The starting design is a 65-residue helical minibinder against a cupin domain-containing protein from the Bacteroidota/Chlorobiota group. It sits with its second and third helices against the target's strands and neighbouring loops. All structures and effects on binding here are computed, not measured.

Target sequence: MSDNISQQFTGDYWYKKLKLKPHPEGGYYREVYRSSELVKAEHLPERFKGARTFSTAIYFMLTIGERSRVHRIKSDEVWHFYRGLPLVIHMFGSNGSYNAVRLGSNPERGERYQYMVPAGTWFGVTVDESETGSDETVREDYSLAGCTVAPGFDFEDFEMAGDQILSAYPGYQDVLRRLL

Starting binder: SLAERLKGFSPDEAFDIQVFAHFAKYYKRKHGSNLEPFYNKFVKRNPDASDDVVKELREIVEELQ

The two are predicted to dock like this:
């Protein structure tokens, strides 16, 4: 028996199949779940200044050359790797530290399927392009993931980093600048 | 206010407009008050956006510039 179609997909395929929307800074997203129930602010940690849904979930996709710029939210955010090139989550800690984790399907290279970014952590995301175009087969040109946020995502909690945080991370300014 | 104007859009459209507004403010902070490059790139990448959505995005840009 001969196989007639490759199982490799492109970012354009997923864009259309999952009905993703272009993100203003690059990449693609679609919110697929928002809980219909609310937790009142009085029953949330004090950092939340209003009611929040129980949880939200999105698809998130980056293509080669795109990135998610450094931001933070007031909820824990669980990243779920689905398919494609590995992702790198770059985290900048309150003590001036830097840590990075790889999301992907190859545990032999230290890649994980899931990772939780704690509330309040500055982080950005890149595609690991080290494997692109290096062999005779067509390579995937995207990284597809999901993000689950609880309490649910709200723009009141969302903050993009500015250049002012550079001084807090000496030794990591090159990576931070690429993500600002 | 944007919150009042968003009531006239579907939930999906309202969310997308909020994404646009938030990143327009970020763009302004980083690159200055000329938002035309940001607006033009977004509209080009969103050809299926309704006329009403595009009008709202233009209004946001005019308010921030």
């Amino acid at each position: 028996m001969s196989d007639n179609i490759s199982q490799q997909f492109t970012g354009d395929y997923w864009y259309k199949k999952l009905k993703l929307k272009p993100h203003p800074e690059g990449g693609y997203y679609r919110e697929v779940y928002r809980s219909s129930e609310l937790v009142k602010a009085e029953h949330l940690p004090e950092r939340f200044k209003g009611a929040r849904t129980f949880s939200t979930a999105i698809y998130f996709m980056l293509t080669i050359g795109e990135r998610s710029r450094v931001h933070r939210i007031k909820s824990d955010e669980v990243w779920h790797f689905y398919r494609g090139l590995p992702l790198v989550i770059h985290m900048f800690g309150s003590n001036g530290s830097y840590n990075a984790v790889r999301l992907g399907s190859n545990p032999e290279r230290g890649e994980r399927y899931q990772y939780m970014v704690p509330a309040g952590t500055w982080f950005g995301v890149t595609v690991d392009e080290s494997e692109t175009g290096s062999d005779e087969t067509v390579r995937e040109d995207y990284s597809l993931a999901g993000c689950t946020v609880a309490p649910g995502f709200d723009f009141e909690d969302f903050e993009m980093a500015g250049d002012q945080i550079l001084s807090a991370y000496p030794g990591y300014q090159d990576v931070l600048r690429r993500l600002l | 206010s944007l919150a009042e104007r968003l009531k006239g859009f579907s939930p999906d459209e309202a969310f997308d407009i909020q994404v646009f507004a938030h990143f327009a403010k970020y763009y302004k902070r980083k690159h200055g008050s000329n938002l035309e490059p940001f607006y033009n790139k977004f509209v080009k990448r969103n050809p299926d956006a309704s006329d009403d959505v595009v009008k709202e995005l233009r209004e946001i840009v005019e308010e921030l510039q």

Residues belong to the binder unless marked as the target's. On helix 2, F15 and V19 lie against target Y29 and F155, D16 pairs with target K21, and F23 nestles among target H23, P24, E25, F158 and M160. From helix 3, F38 and F42 cover target P24, while R45 reaches the backbone of target H23. This design is the current lead until a variant beats it.

## Design 1: F15->I and Y26->L

Swapped into the current lead, F15->I and Y26->L sharply impair predicted binding. Both remove aromatic rings from helix 2: F15 lies against target Y29, F153 and F155, and Y26 against target E25 and M160. The variant cannot be placed reliably, so its contacts are unknown. Smaller, branched side chains may cover these surfaces poorly, but neither mutation can be blamed individually.

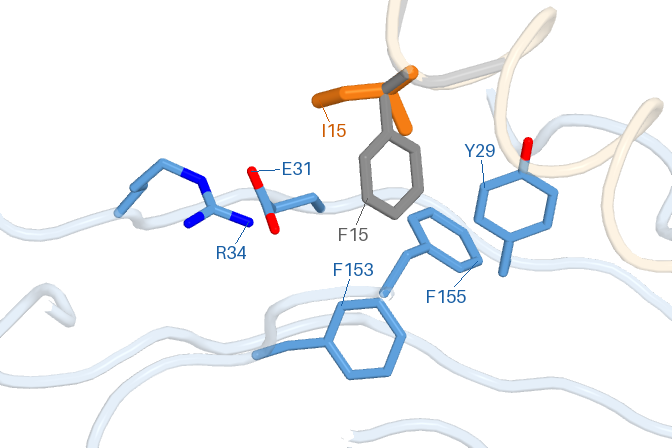
F15->I overlaid on the earlier pose, with the old side chain gray, the new one orange, and target residues including Y29, F153 and F155 blue. These views use one predicted model apiece and draw its polar contacts as dashes; some don't hold up in repeat predictions, and the text doesn't count them.

## Design 2: F15->M and Y26->R

The variant with F15->M and Y26->R should, by prediction, bind about as well as the current lead. M15 keeps target Y29 but loses target F153 and F155, and D16 and V19 lose their contacts with target Y29. R26 stays on target M160, adding a salt bridge to target E25 and a hydrogen bond to the backbone of target A161. Gains and losses may cancel, and neither mutation is kept.

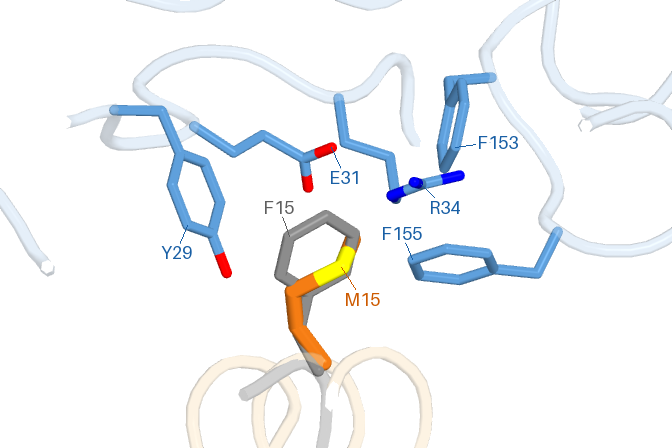
F15->M beside target Y29, F153 and F155.

## Design 3: F23->L and K30->E

Together, F23->L and K30->E are expected to weaken binding. Leucine still reaches target P24, E25 and M160, but misses the rings of target H23 and F158. Further along helix 2, E30 gives up the lysine's hydrogen bond to the backbone of target L180, and on helix 3, R45 loses its bond to target H23. An underfilled site around position 23 is a reasonable suspect, though the two effects cannot be separated.

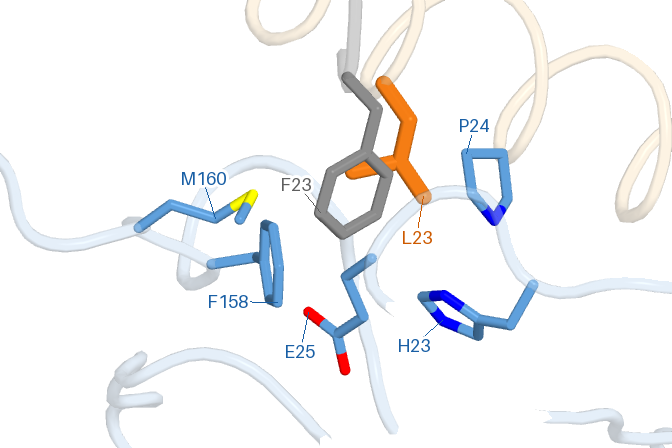
F23->L among target H23, P24, E25, F158 and M160.

## Design 4: Y26->M, K30->V and F38->Y

Relative to the current lead, Y26->M, K30->V and F38->Y seem to disfavor the modelled complex. No dependable pose emerges, so we can only reason from the old contacts. Valine cannot reproduce the K30 hydrogen bond to target L180, methionine replaces the ring on target E25 and M160, and tyrosine adds a hydroxyl to the ring against target P24. Any of these could contribute.

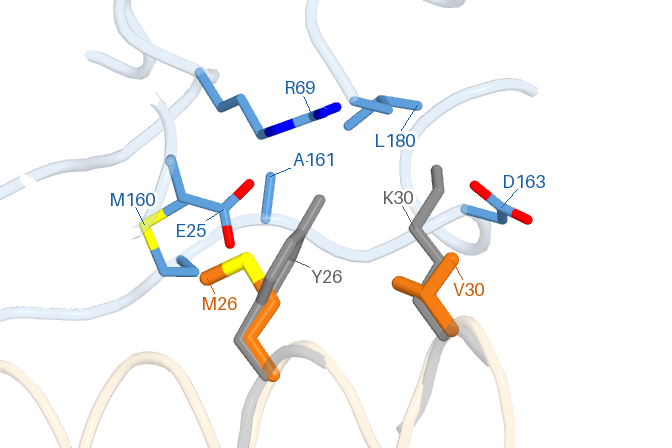
Y26->M and K30->V overlaid on the earlier pose near target E25, M160 and L180.

## Design 5: Q18->L, F38->Q and R45->H

After Q18->L, F38->Q and R45->H, the predicted interface is plausibly far less stable. In the current lead, Q18 touches target F155, F38 covers target P24, and R45 lies along target P22 while bonding to the backbone of target H23. The variant's placement is uncertain. A polar residue at 38 and a shorter one at 45 could both loosen helix 3, although Q18->L may matter too.

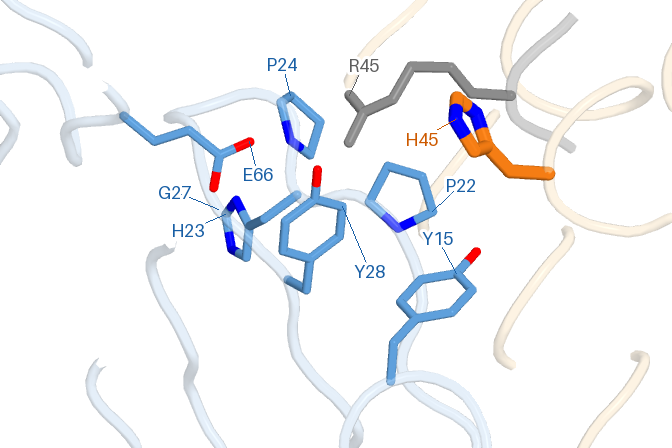
R45->H near target P22, H23, G27 and E66.

## Design 6: F23->E

Introduced into the current lead, F23->E severely impairs predicted binding. This time the effect belongs to one position, even though the variant has no trustworthy pose. Phenylalanine fills a largely nonpolar site between target P24, F158 and M160. Glutamate would put a charge there, next to the like charge of target E25, which probably adds to the cost of losing the ring.

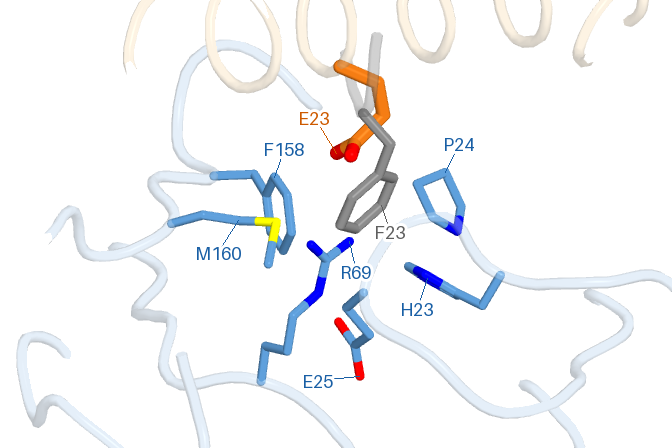
F23->E with target P24, E25, F158 and M160.

## Design 7: F15->L and F23->Q

The variant carrying F15->L and F23->Q is predicted to bind much less tightly than the current lead. It removes both the ring beside target Y29 and F153 and the ring between target P24 and F158, and finds no convincing placement. A neutral polar residue may suit position 23 poorly as well, but F15->L confounds that reading.

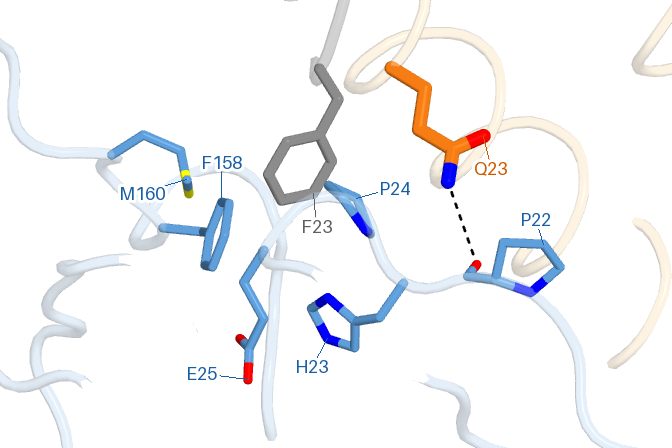
F23->Q near target H23, P24, F158 and M160.

## Design 8: D16->H

D16->H is expected to improve binding greatly. On helix 2, aspartate makes a salt bridge with target K21 and a hydrogen bond to target Y29. Histidine gives up the salt bridge but still lies against that lysine, keeps the hydrogen bond, and now also packs against the tyrosine. Nearby, binder D12 gains a salt bridge to target R30.

A ring that can both pack and hydrogen bond apparently serves this spot better than a small acid. This design becomes the current lead.

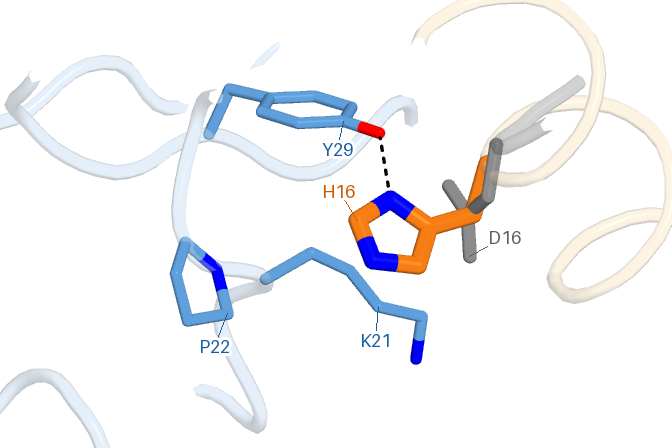
D16->H beside target K21, P22 and Y29.

## Design 9: P11->Q, Q18->K and Y26->R

Compared with the current lead, P11->Q, Q18->K and Y26->R seem to favor complex formation in the prediction. All sit on helix 2. Q11 reaches target R34, where proline has no lasting contact, while K18 only grazes target F155. R26 keeps target M160 and forms a salt bridge with target E25, though it also approaches the positive target R69. Binder D12 picks up a salt bridge to target K21.

Better charge pairing may explain the gain, but no single mutation is isolated. All three carry forward.

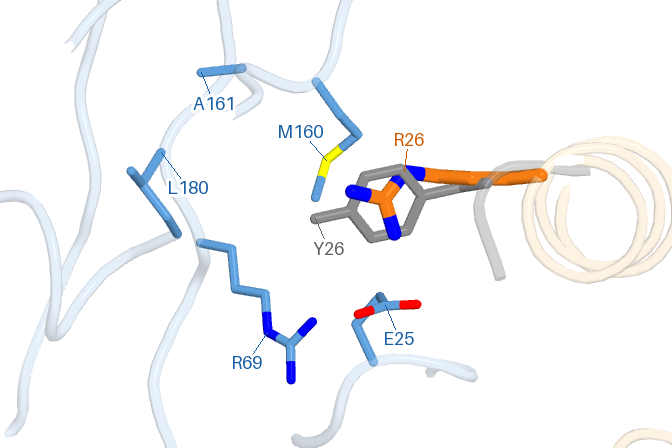
Y26->R near target E25, R69 and M160.

## Design 10: E13->D, F38->L and R45->L

With E13->D, F38->L and R45->L, the modelled interface is plausibly much less stable. D13 gains a salt bridge to target K21, but L38 hardly reaches target P24. L45 stays on target P22 and makes a backbone hydrogen bond to target Y15, yet loses the arginine's bond to target H23 and the salt bridge to target E66 seen in the current lead. The helix 3 losses likely outweigh the additions.

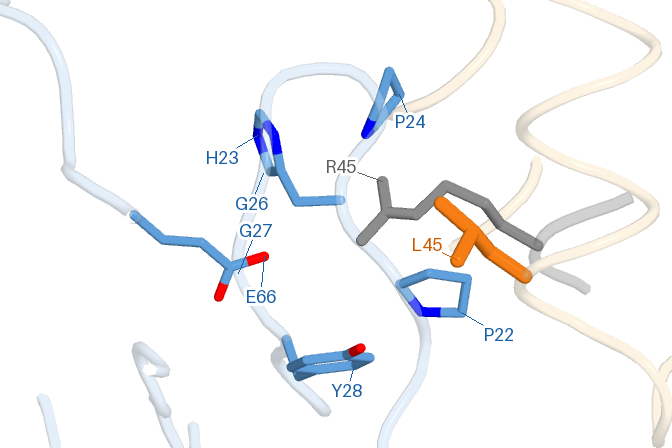
R45->L near target P22, H23 and E66.

## Design 11: H22->F and F42->I

Placed in the current lead, H22->F and F42->I boost predicted binding. Both positions keep their partners: F22 on helix 2 meets target F155 and F158, and I42 on helix 3 meets target P24. Around them, R45 adds a hydrogen bond to the backbone of target G27, and loop residues N46 and P47 engage target Y15. R26 loses both its salt bridge to target E25 and its closeness to target R69.

Phenylalanine may match the aromatic patch better, and isoleucine may let helix 3 settle differently. Their shares are unknown, and both are kept.

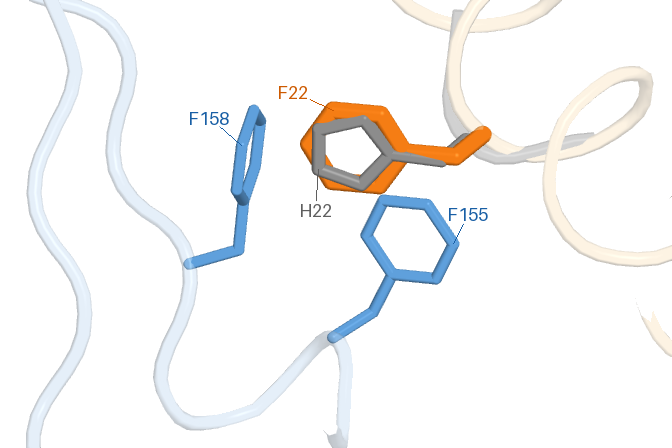
H22->F against target F155 and F158.

## Design 12: E59->L

The E59->L variant should have about the same predicted affinity as the current lead. Position 59 is on helix 4, and neither side chain makes a persistent contact with the target, which likely explains the indifference. The mutation is not kept.

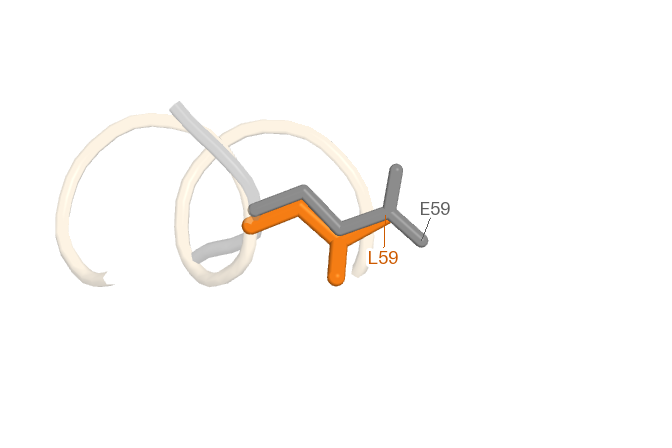
E59->L, with no target residue close enough to draw.

## Design 13: F23->R

F23->R is expected to weaken binding drastically. One might imagine arginine pairing with target E25, but the variant yields no reliable pose. Since glutamate also does badly here, the likely problem is replacing a well-fitted nonpolar ring against target P24, F158 and M160 with a charge of either sign.

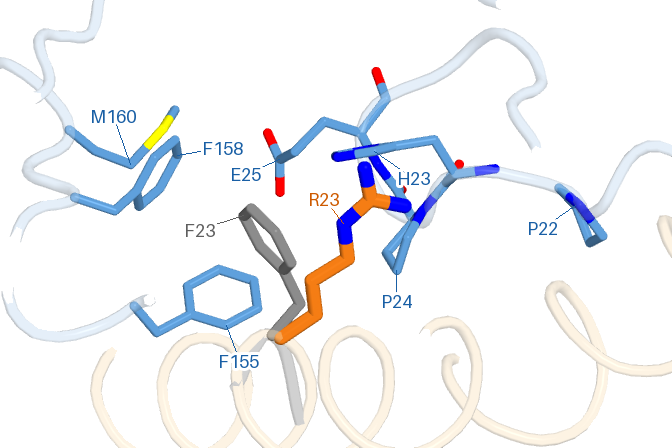
F23->R overlaid on the earlier pose among target P24, E25, F158 and M160.

## Design 14: N46->H

Relative to the current lead, N46->H seems to leave computed complex formation unaffected. In the loop after helix 3, asparagine hydrogen bonds to target Y15 and touches target P22. Histidine instead rests against target Y15, K21 and P22. Exchanging a hydrogen bond for broader packing looks like an even trade, and N46 stays.

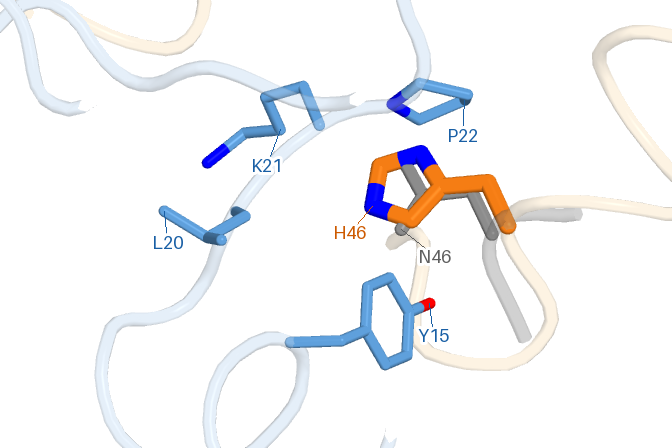
N46->H beside target Y15, L20, K21 and P22.

## Design 15: F23->W and N46->P

Following F23->W and N46->P, the predicted interface is plausibly far less stable. Tryptophan touches the same target residues as phenylalanine, while proline loses the hydrogen bond to target Y15 and only brushes it. R45 abandons the backbone of target H23 and G27 for target D12 and Y15, H16 loses target P22, and K41 gains a bond to the backbone of target P24.

Either the bulkier ring or a proline-constrained loop could drive this rearrangement. Keeping the same neighbours does not guarantee the same fit.

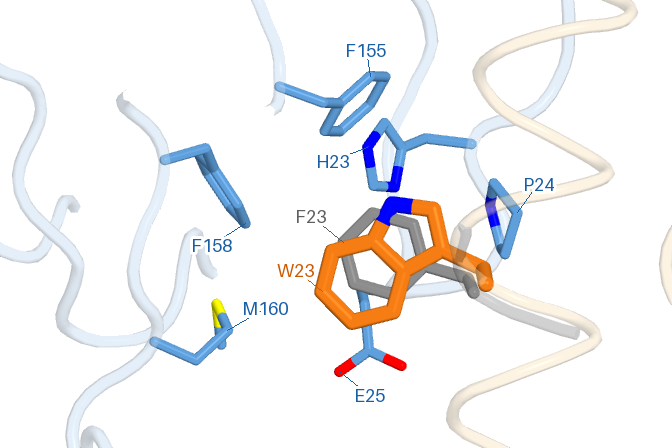
F23->W among target H23, P24, F158 and M160.

## Design 16: F22->M, R26->N and F38->W

Swapping in F22->M, R26->N and F38->W impairs predicted binding. M22 still meets target F155 and F158, and N26 still meets target M160, but W38 makes only glancing contact with target P24. Q11 loses target R34, and N46 and P47 lose target Y15. In return, F15 and K18 gain target F155, and D48 bonds to target Y15. These mixed changes do not single out a cause.

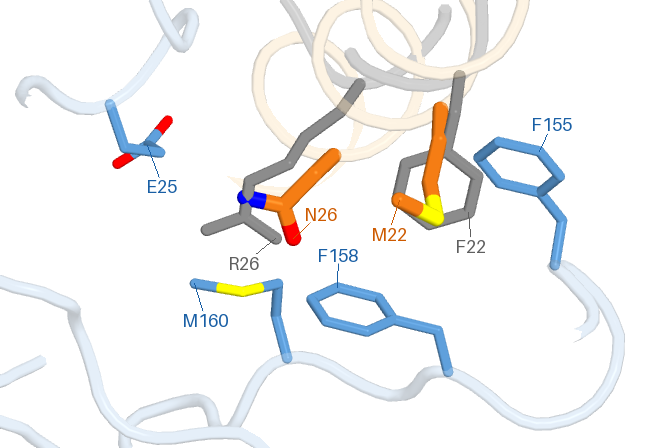
F22->M and R26->N near target E25, F155, F158 and M160.

## Design 17: R45->Y

The R45->Y variant is predicted to bind far less tightly than the current lead. Tyrosine preserves packing on target P22 but loses the hydrogen bonds to the backbone of target H23 and G27, along with the salt bridge to target E66. N46 and P47 also let go of target Y15. This single mutation suggests that arginine's charged, hydrogen-bonding tip supplies something packing cannot.

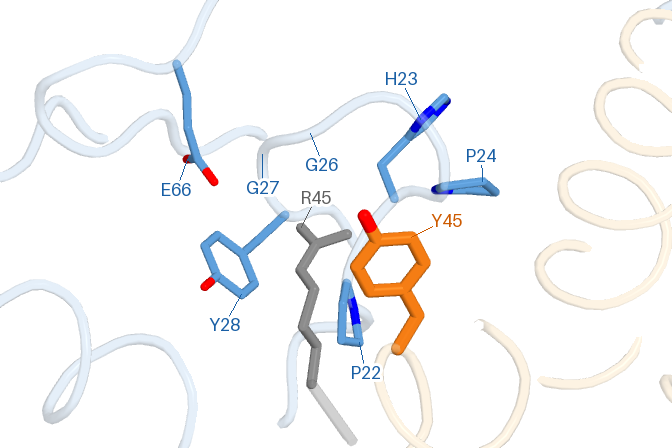
R45->Y near target P22, H23, G27 and E66.

## The best design and what the target wants

Design 11 is the best overall, with much stronger predicted binding than the start. It carries P11->Q, D16->H, Q18->K, H22->F, Y26->R and F42->I.

Final binder: SLAERLKGFSQDEAFHIKVFAFFAKRYKRKHGSNLEPFYNKIVKRNPDASDDVVKELREIVEELQ

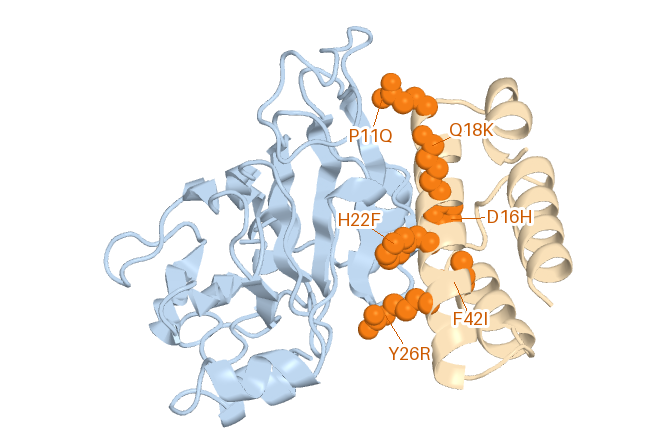
The final complex, with the target pale blue, the binder pale orange, and side chains that differ from the start as orange spheres.

The predictions favor a nonpolar core with well-placed polar groups around it. The clearest preferences are phenylalanine at 23, between target P24, F158 and M160; arginine at 45, for the backbone of target H23 and G27 and the charge of target E66; and histidine over aspartate at 16, against target K21 and Y29.

Evidence from combined mutations is softer. It favors phenylalanine at 22 for target F155 and F158, and phenylalanine at 38 with isoleucine at 42 over target P24. Position 15 is safest as phenylalanine, though methionine is tolerated alongside R26. Position 46 accepts asparagine or histidine.

Above all, the predictions argue against a charge at 23 or giving up the arginine at 45. Resizing the side chain at 23, replacing F38, or putting proline at 46 also appears only in designs predicted to bind less well, though always alongside other mutations.